Scientist: A lysine on one of the target's helices meets both antibody chains in the starting model. The target is a double-stranded DNA-binding family protein from Blastocystis, possibly just one domain of it, and the binder is an antibody Fv.

Target sequence: MAGMQNQQQAKEQQQAQEEARKKLLHSLIDTEARARLGRIALVDPAKARSIEDRIIVLAQQGNIGTVTDAQVKAILEGMDTAAHTTVTIKRTKNFDDDDDDIDDDF

Starting binder: VH: EVQLVESGGGLVQPGGSLRLSCVASGFTFSDADLNWVRQAPGKGLEWLSYISSDGDEIYYADSVKGRFTISRDNAKNSMYLQMNSLRAEDTAVYYCVRDRDLTKDINNENDHGSWGQGTLVTVSS VL: DIVMTQSPLSLPVTPGEPASISCRSSQSVSYGGFHLIDWYLQKPGQSPQLLIYLSFRRASGVPDRFSGSGSGTDFTLKISRVEAEDVGVYYCMQDMVKITFGQGTRLEIK

A model of the two together, with the target as the first chain:
Amino acid sequence: MAGMQNQQQAKEQQQAQEEARKKLLHSLIDTEARARLGRIALVDPAKARSIEDRIIVLAQQGNIGTVTDAQVKAILEGMDTAAHTTVTIKRTKNFDDDDDDIDDDF
Amino acid sequence: EVQLVESGGGLVQPGGSLRLSCVASGFTFSDADLNWVRQAPGKGLEWLSYISSDGDEIYYADSVKGRFTISRDNAKNSMYLQMNSLRAEDTAVYYCVRDRDLTKDINNENDHGSWGQGTLVTVSS
Amino acid sequence: DIVMTQSPLSLPVTPGEPASISCRSSQSVSYGGFHLIDWYLQKPGQSPQLLIYLSFRRASGVPDRFSGSGSGTDFTLKISRVEAEDVGVYYCMQDMVKITFGQGTRLEIK
Repeated sequence: MAGMQNQQQAKEQQQAQEEARKKLLHSLIDTEARARLGRIALVDPAKARSIEDRIIVLAQQGNIGTVTDAQVKAILEGMDTAAHTTVTIKRTKNFDDDDDDIDDDF
Repeated sequence: EVQLVESGGGLVQPGGSLRLSCVASGFTFSDADLNWVRQAPGKGLEWLSYISSDGDEIYYADSVKGRFTISRDNAKNSMYLQMNSLRAEDTAVYYCVRDRDLTKDINNENDHGSWGQGTLVTVSS
Repeated sequence: DIVMTQSPLSLPVTPGEPASISCRSSQSVSYGGFHLIDWYLQKPGQSPQLLIYLSFRRASGVPDRFSGSGSGTDFTLKISRVEAEDVGVYYCMQDMVKITFGQGTRLEIK
């Protein structure tokens, strides 16, 4: 029974984490960029989430402005270029596969 | 400079109604999420309500749900709190408060930390 | 809702001595490497003013005797050397989703 209560607390924490993610991205990304991400998510939700993850990593590094539509396009284009690369140094020890991997592809 | 100015407070009898206004300047109002917070005399801070920048997401604290209605008019840089069925325990100073803008916090431009003087609501016979 | 619990609620301090205020959240207030917790000081007769944001960052004009730290659910505000102007009520605040405040800590000179 204790494990069941811990599972319920973990689910509530995970839900709060996802809501916090949405709120933080709303603060980091302008309206046009959010609309583009929404359109990408309709076709490829994993790609949209990957773009969002990169934005969060950039924010952790500091000194970023609000992410614009042009910057989302640039991130997307960089991901497409990297997706045609079969191996990266960062992938060899530290990533789960494919993709993204690094290599990933995706 | 970020400014948030509350108005519309006053003396009202229990069961009465009052409408508060918050006029903002110094930032892009239509991009900001906003909150109402109150402080009863000698008490701590209590969050009351939230409204998203486009007005589509609205939340209330249980203590005011069903009696208070938050709204905004982005063309006027204004947020409102319609307070109905007022009770003695609603007596407080009411503040409008900007929600966090993480991009500004990251760049040491912490706009959300500016509070106005608030507006006093007194509910008394 | 995330509950913020401050300790102590009353803090008498001799001028020149350090002070420490604890804030505990009922669940994590961190996401993406950010600790979404701020500290406010409300001096007598004034509106709350921001002291510390994102757990450890000092707001503009705040003296370096104020510092914040913590992670996960446990956060601390420290004043290395209390001065008379530091009197007031200190609130921790989180805004993961909705804003919630701690109960406040009243700092007084004894």

What surrounds that lysine?

Colleague: It is Lys23, which forms a salt bridge with H:Asp99 and hydrogen bonds with the backbones of L:Asp95 and L:Val97. Nearby, L:Tyr31 lies against Gln17, Ala20, Arg21 and Leu24. H: and L: mark the heavy and light chains, target residues have no prefix, and numbering is sequential along each chain rather than in an antibody scheme. Every structure here is computed, and each verdict on binding comes from scoring those models, with nothing measured.

Scientist: In CDR-L1, the backbone of L:Ser28 hydrogen bonds to Gln13. What does L:Ser28 to Arg do?

Colleague: The predicted effect is neutral, so the starting design remains the incumbent, the best so far. The arginine only grazes Gln13 and Gln17, apparently finding no firm partner for its long, charged side chain.

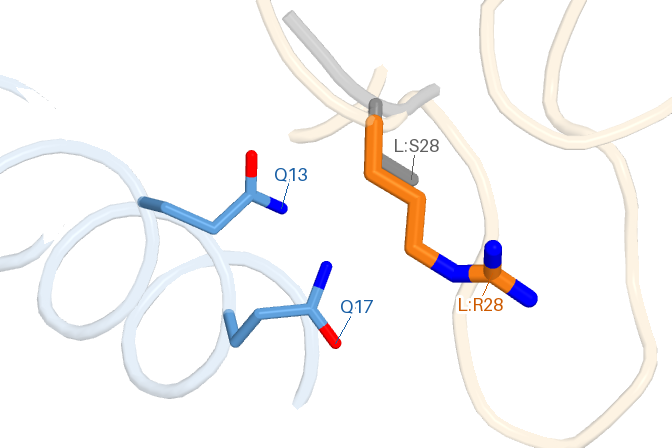
L:Ser28 to Arg near Gln13 and Gln17, with the old side chain gray, the new one orange and target residues blue. Throughout, dashed lines are the polar contacts of just the one model drawn; only those that persist from model to model count as bonds in the text.

Scientist: In CDR-H3, H:Ile106 rests on Ala59 and Gly62. How about H:Ile106 to His?

Colleague: This variant scores above the start and becomes the incumbent. The histidine has no lasting target contact, but the pose shifts. H:Leu102 leaves Leu24 and now bonds to Ser27 backbone to backbone, while H:Thr103 trades Gly65 for Leu28 and Ile29. The benefit is probably indirect, coming from how the loop settles.

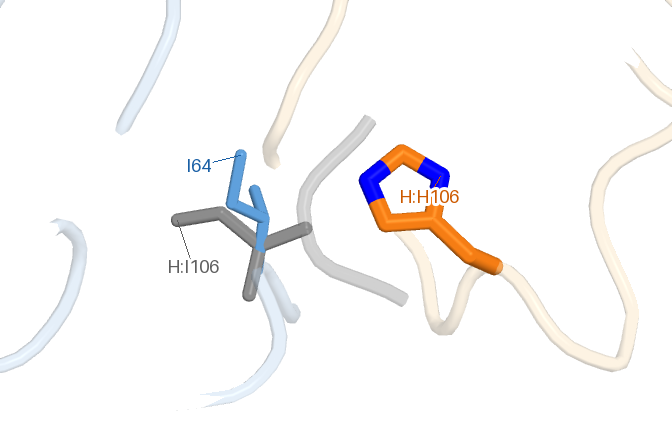
H:Ile106 to His near Ile64, with the old binder overlaid on the new pose.

Scientist: In that incumbent, L:Ser30 just brushes Gln17. What happens with L:Ser30 to Lys?

Colleague: It scores level with the incumbent and is not kept. The lysine makes no stable contact. L:Tyr31 gains packing on Ala20 and Leu24, and H:Asp33 on His26, while L:Gly33 loses its backbone bond to Gln60. These changes may offset one another.

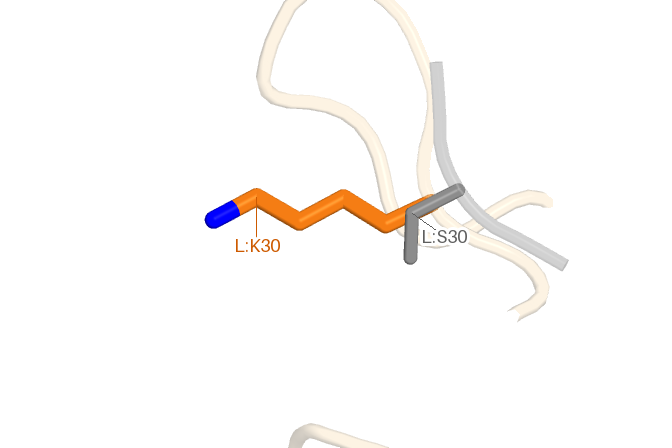
L:Ser30 to Lys, with no target residue close enough to draw.

Scientist: H:Thr103 sits against Leu28 and Ile29, and its backbone bonds to Ser27 and Thr66. What about H:Thr103 to Ala?

Colleague: The predicted effect is negligible, and the threonine stays. Alanine only skims Ser27, Gly65 and Thr66. The contacts don't explain why giving up so much costs so little.

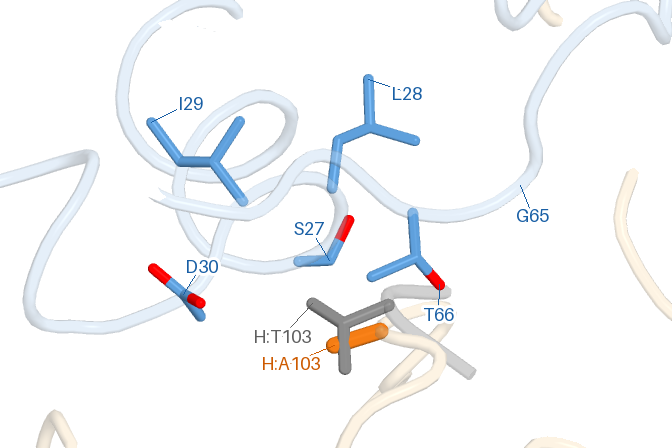
H:Thr103 to Ala beside Ser27, Leu28, Ile29, Asp30, Gly65 and Thr66.

Scientist: H:Gly113, at the base of CDR-H3, makes no regular contact with the target. And H:Gly113 to Val?

Colleague: That scores below the incumbent. Valine makes none either, and the L:Gly33 bond to Gln60 disappears. A branched side chain restricts the backbone far more than glycine does, so it may disturb the loop's footing.

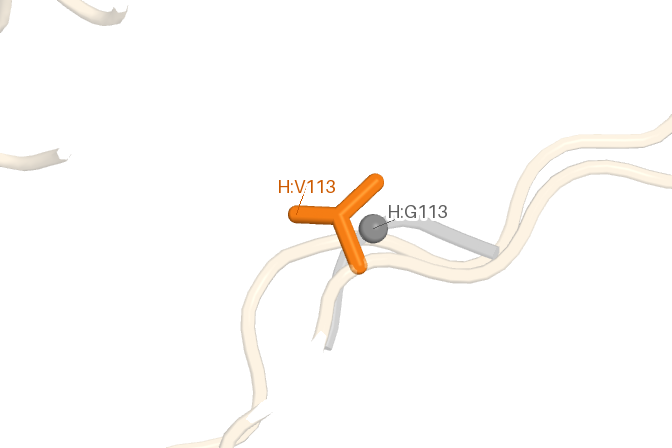
H:Gly113 to Val, with no target residue within drawing range.

Scientist: H:Leu102 leans on Leu28 and shares a backbone bond with Ser27. How does H:Leu102 to Thr fare?

Colleague: The predicted effect is negative. Threonine hardly reaches Ser27, and the pose moves. L:Tyr31 gains Leu24, but H:Thr103 leaves Leu28, and two hydrogen bonds go: H:Asp31 to Thr31 and H:Ser53 to Arg34. A short, polar side chain seems a poor match for the hydrophobic surface at Leu28.

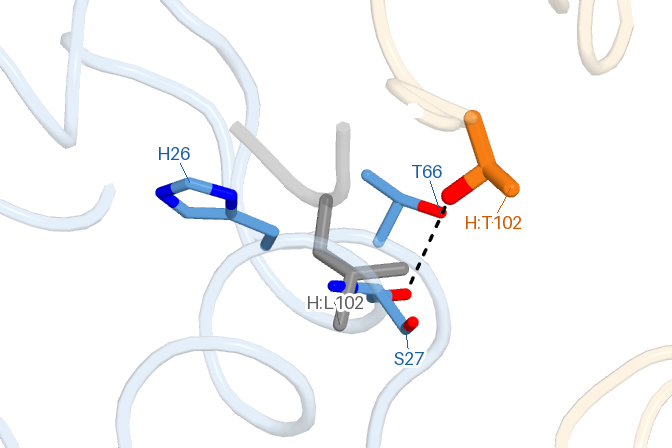
H:Leu102 to Thr near His26, Ser27 and Thr66, with the old binder overlaid on the new pose.

Scientist: Take H:Asp111 to Glu together with L:Gly33 to Leu. The aspartate has no persistent target contact, and the glycine's backbone bonds to Gln60.

Colleague: The pair scores about even with the incumbent, and neither is carried forward. The glutamate stays clear of the target, while leucine packs against Gln60 in place of the bond. L:Ser30 gains a backbone bond to Gln17, and L:Tyr31 picks up Leu24 and Ile56. There appears to be room for leucine, though the extra contacts bring no net gain.

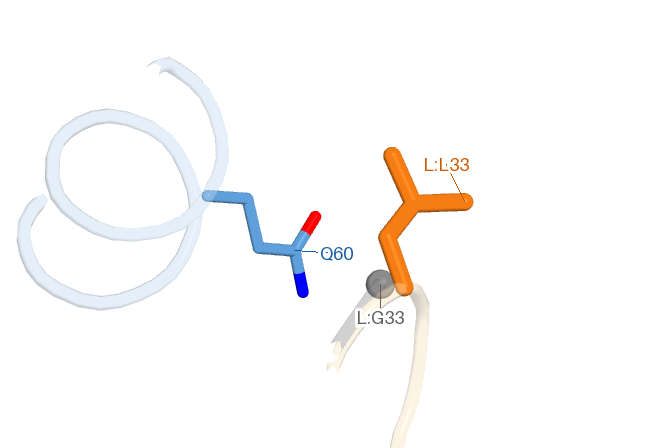
L:Gly33 to Leu beside Gln60.

Scientist: H:Arg100, in CDR-H3, only lightly touches Leu24 and Ser27. What comes of H:Arg100 to Asp?

Colleague: Its predicted effect is negative. Aspartate forms a salt bridge with Arg34, but the pose shifts, H:Ser53 loses its bond to that arginine, and H:Glu57 no longer packs on Lys22. The new charge pair and some added CDR-L1 packing seem not to repay the rearrangement.

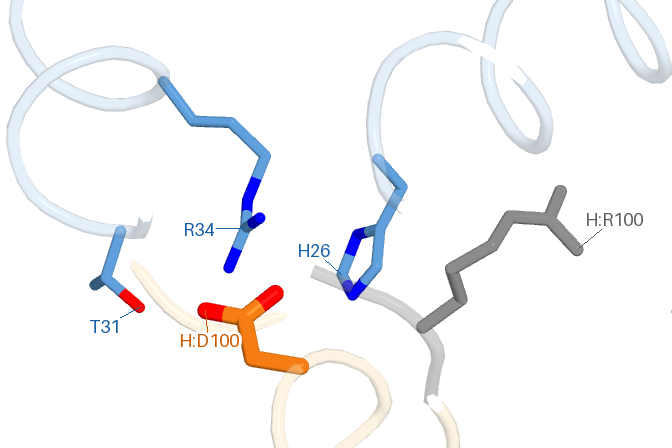
H:Arg100 to Asp near His26, Thr31 and Arg34, with the old binder overlaid on the new pose.

Scientist: At the same position, by Leu24 and Ser27, what about H:Arg100 to Glu?

Colleague: The variant scores far below the incumbent. Glutamate merely grazes His26 and makes no salt bridge. The pose changes, H:Tyr50 comes off Lys23, and the heavy chain's bonds to Thr31 and Arg34 are lost. Either the acid is unwelcome or the arginine is missed.

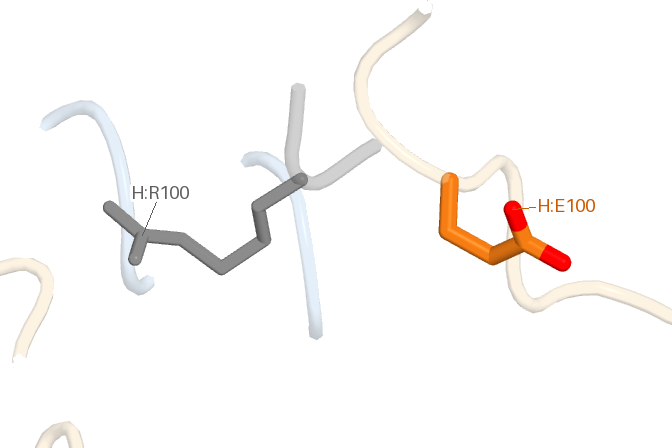
H:Arg100 to Glu, with the old binder overlaid on the new pose and no target residue close enough to draw.

Scientist: And H:Arg100 to Gly, which removes the side chain that brushes those two residues?

Colleague: The predicted effect is strongly negative. Glycine scarcely meets Ser27. H:Leu102 loses its backbone bond to Ser27 and moves onto Leu24, while H:Thr103 slips from Ile29 to Gly65 and Thr66. Since an uncharged replacement also scores lower, negative charge cannot be the whole explanation. The arginine probably helps organize CDR-H3.

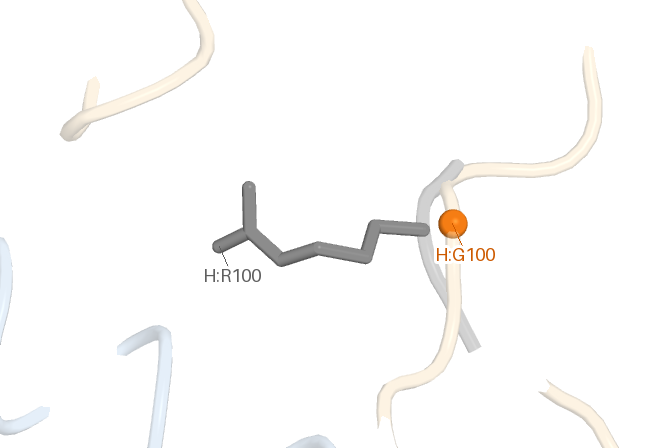
H:Arg100 to Gly, with no target residue near enough to show.

Scientist: Suppose H:Thr103 to Ala comes with L:Gly32 to Ser. The threonine contacts Ser27, Leu28, Ile29 and Thr66, and the glycine skims Ile56 and Gln60.

Colleague: Together they score below the incumbent. Alanine rests on Thr66, serine keeps the same faint contacts as glycine, and L:Tyr31 gains Leu24. The alanine alone is neutral, which points to the serine or the combination. CDR-L1 may need glycine's backbone freedom here.

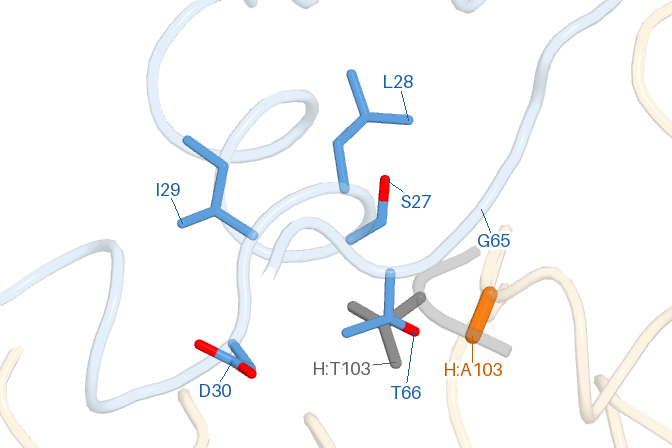
H:Thr103 to Ala, from the paired variant, beside Ser27, Leu28, Ile29, Asp30, Gly65 and Thr66.

Scientist: The backbone of H:Lys104 hydrogen bonds to Thr66, in a target loop. What does H:Lys104 to Tyr give?

Colleague: A negative predicted effect. The ring lies against Thr92, outside the main site, and the pose shifts. H:Thr103 gains contacts with Gly65 and Thr66, but the H:Leu102 bond to Ser27 and the bonds to Thr31 and Arg34 vanish. The tyrosine may draw the loop out of position.

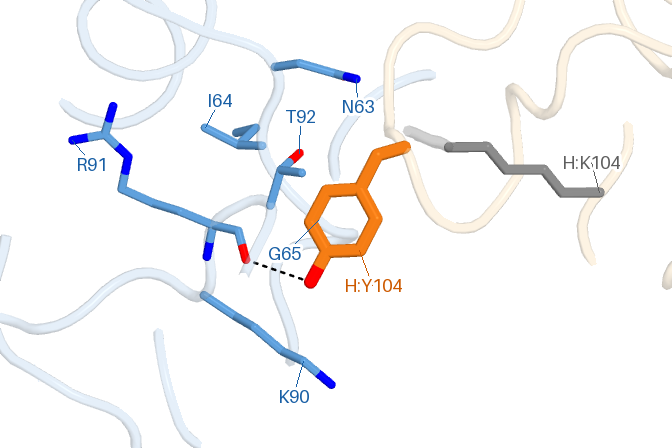
H:Lys104 to Tyr near Asn63, Ile64, Gly65, Lys90, Arg91 and Thr92, with the old binder overlaid on the new pose.

Scientist: Its neighbor H:Asp105 has only glancing contact with Ile64, Gly65 and Thr66. How about H:Asp105 to Gln?

Colleague: It scores much the same as the incumbent, which stays. Glutamine settles against Thr66, suggesting that neither the negative charge nor this small added contact matters much.

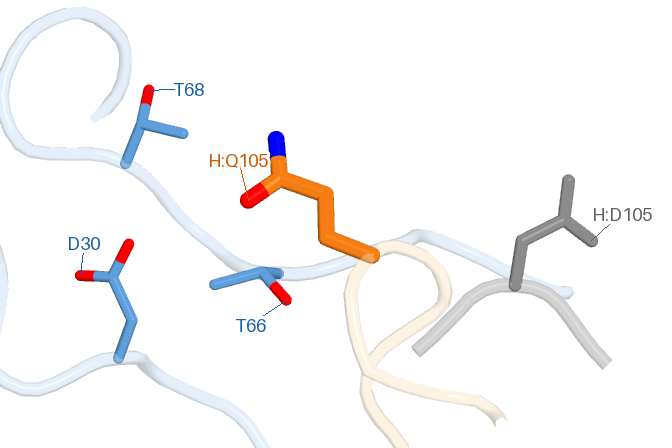
H:Asp105 to Gln near Asp30, Thr66 and Thr68.

Scientist: Consider H:Thr103 to Trp with H:His106 to Val. The threonine packs against Leu28 and Ile29 and bonds to Ser27 and Thr66, while the histidine has no consistent contact.

Colleague: This combination scores far below the incumbent. Tryptophan lies on Ile64 and Gly65 without the threonine's bonds, and valine brushes Ala59 and Gly62, where the original isoleucine sits. The large ring may not fit, or valine may undo the histidine's benefit. The variant cannot separate the two.

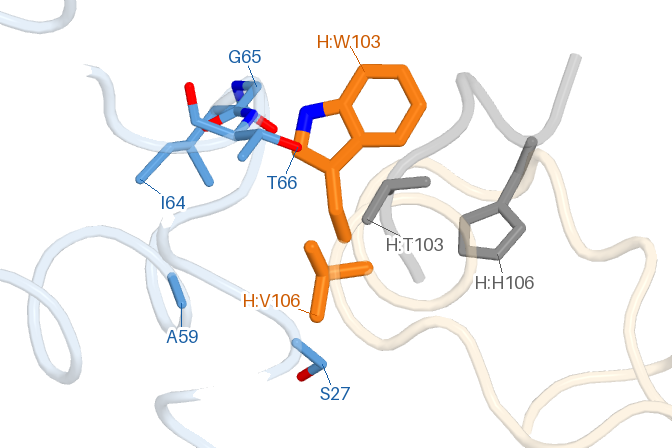
H:Thr103 to Trp and H:His106 to Val near Ser27, Ala59, Ile64, Gly65 and Thr66.

Scientist: Back at H:Leu102, with its Leu28 packing and Ser27 backbone bond, what does H:Leu102 to Tyr do?

Colleague: The predicted effect is neutral, so leucine is retained. Tyrosine keeps the Ser27 bond, adds a backbone bond to Thr66, and packs against Ser27, Leu28 and Ile64. H:Arg100 also comes close to Lys23, and those like charges could cancel any gain. Set beside the threonine variant, this suggests that the position suits a large, mostly nonpolar side chain.

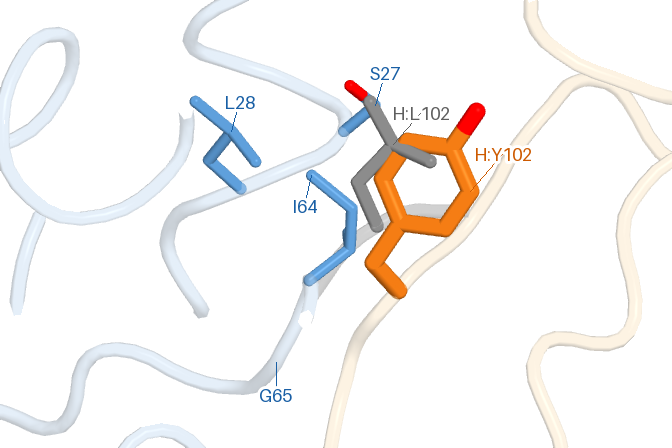
H:Leu102 to Tyr near Ser27, Leu28, Ile64 and Gly65, with the old binder overlaid on the new pose.

Scientist: In CDR-H2, H:Asp54 is in slight contact with His26 and Arg34. What about H:Asp54 to Tyr?

Colleague: The variant scores on a par with the incumbent and is set aside. The ring rests on Thr31, perhaps making up for the loss of a weak attraction to Arg34.

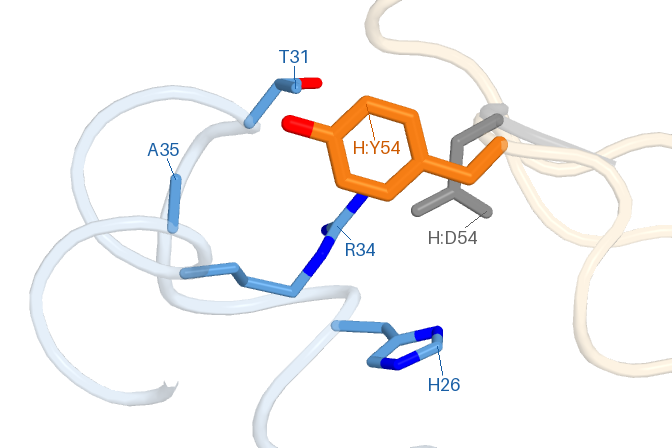
H:Asp54 to Tyr near His26, Thr31, Arg34 and Ala35.

Scientist: What about H:Glu57 to Leu with L:Ser30 to Gln? The glutamate, in CDR-H2, packs against Lys22 and forms a salt bridge with it, and the serine grazes Gln17.

Colleague: The predicted effect is positive, and this variant becomes the incumbent. Leucine packs against Lys23 and His26, and the glutamine's backbone bonds to Gln17. The pose shifts, so that H:Asp54 bonds to Thr31 and H:Tyr59 both packs on and bonds to Glu19. The earlier bonds from H:Asp31 to Thr31, H:Ser53 to Arg34 and H:Leu102 to Ser27 are lost. Covering the lysine's hydrocarbon stem and the histidine ring may be worth more than an exposed salt bridge, but neither mutation appears alone, so neither can take the credit.

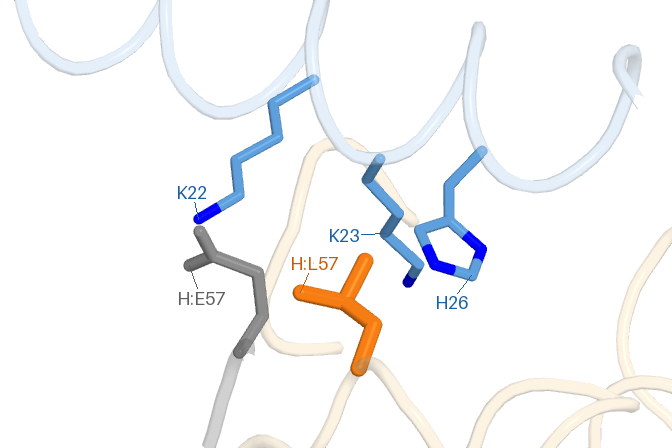
H:Glu57 to Leu beside Lys22, Lys23 and His26.

Scientist: Which design is the best overall?

Colleague: That one, which carries H:Ile106 to His, H:Glu57 to Leu and L:Ser30 to Gln. It scores far above the start, and its interface is predicted with confidence, though real binding is unknown.

Final binder: VH: EVQLVESGGGLVQPGGSLRLSCVASGFTFSDADLNWVRQAPGKGLEWLSYISSDGDLIYYADSVKGRFTISRDNAKNSMYLQMNSLRAEDTAVYYCVRDRDLTKDHNNENDHGSWGQGTLVTVSS VL: DIVMTQSPLSLPVTPGEPASISCRSSQSVQYGGFHLIDWYLQKPGQSPQLLIYLSFRRASGVPDRFSGSGSGTDFTLKISRVEAEDVGVYYCMQDMVKITFGQGTRLEIK

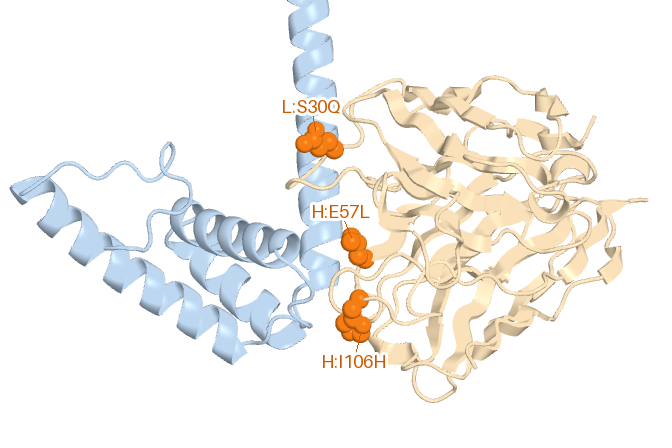
The whole final complex, with the target pale blue, the binder pale orange and the side chains that differ from the start as orange spheres.

Scientist: So what does this target want from a binder?

Colleague: The predictions favor surrounding Lys23, with H:Tyr50, H:Leu57 and H:Tyr59 packed against it, an acid at L:Asp95 for its charge, and a backbone bond from L:Val97. Along the same helix, aromatic and hydrophobic side chains at L:Tyr31, L:Phe34, L:Met96 and L:Val97 cover Ala20 and Leu24. Polar partners line the edges: H:Tyr59 for Glu19, H:Asp54 for Thr31 and Arg34, and the CDR-L1 backbone for Gln17 and Gln60. H:Thr103 spans Leu28, Gly65 and Thr66, although alanine is tolerated there in the earlier pose. Many of these residues are never varied, so their roles rest on modelled contacts alone.

The predictions also favor keeping H:Arg100, H:His106 and H:Gly113, despite their lack of firm target contact, along with a large side chain at H:102. They weigh against acids or glycine at H:100, threonine at H:102, tyrosine at H:104 and valine at H:113. With less certainty, because they appear only in pairs, they also disfavor tryptophan at H:103, valine at H:106 and serine at L:32.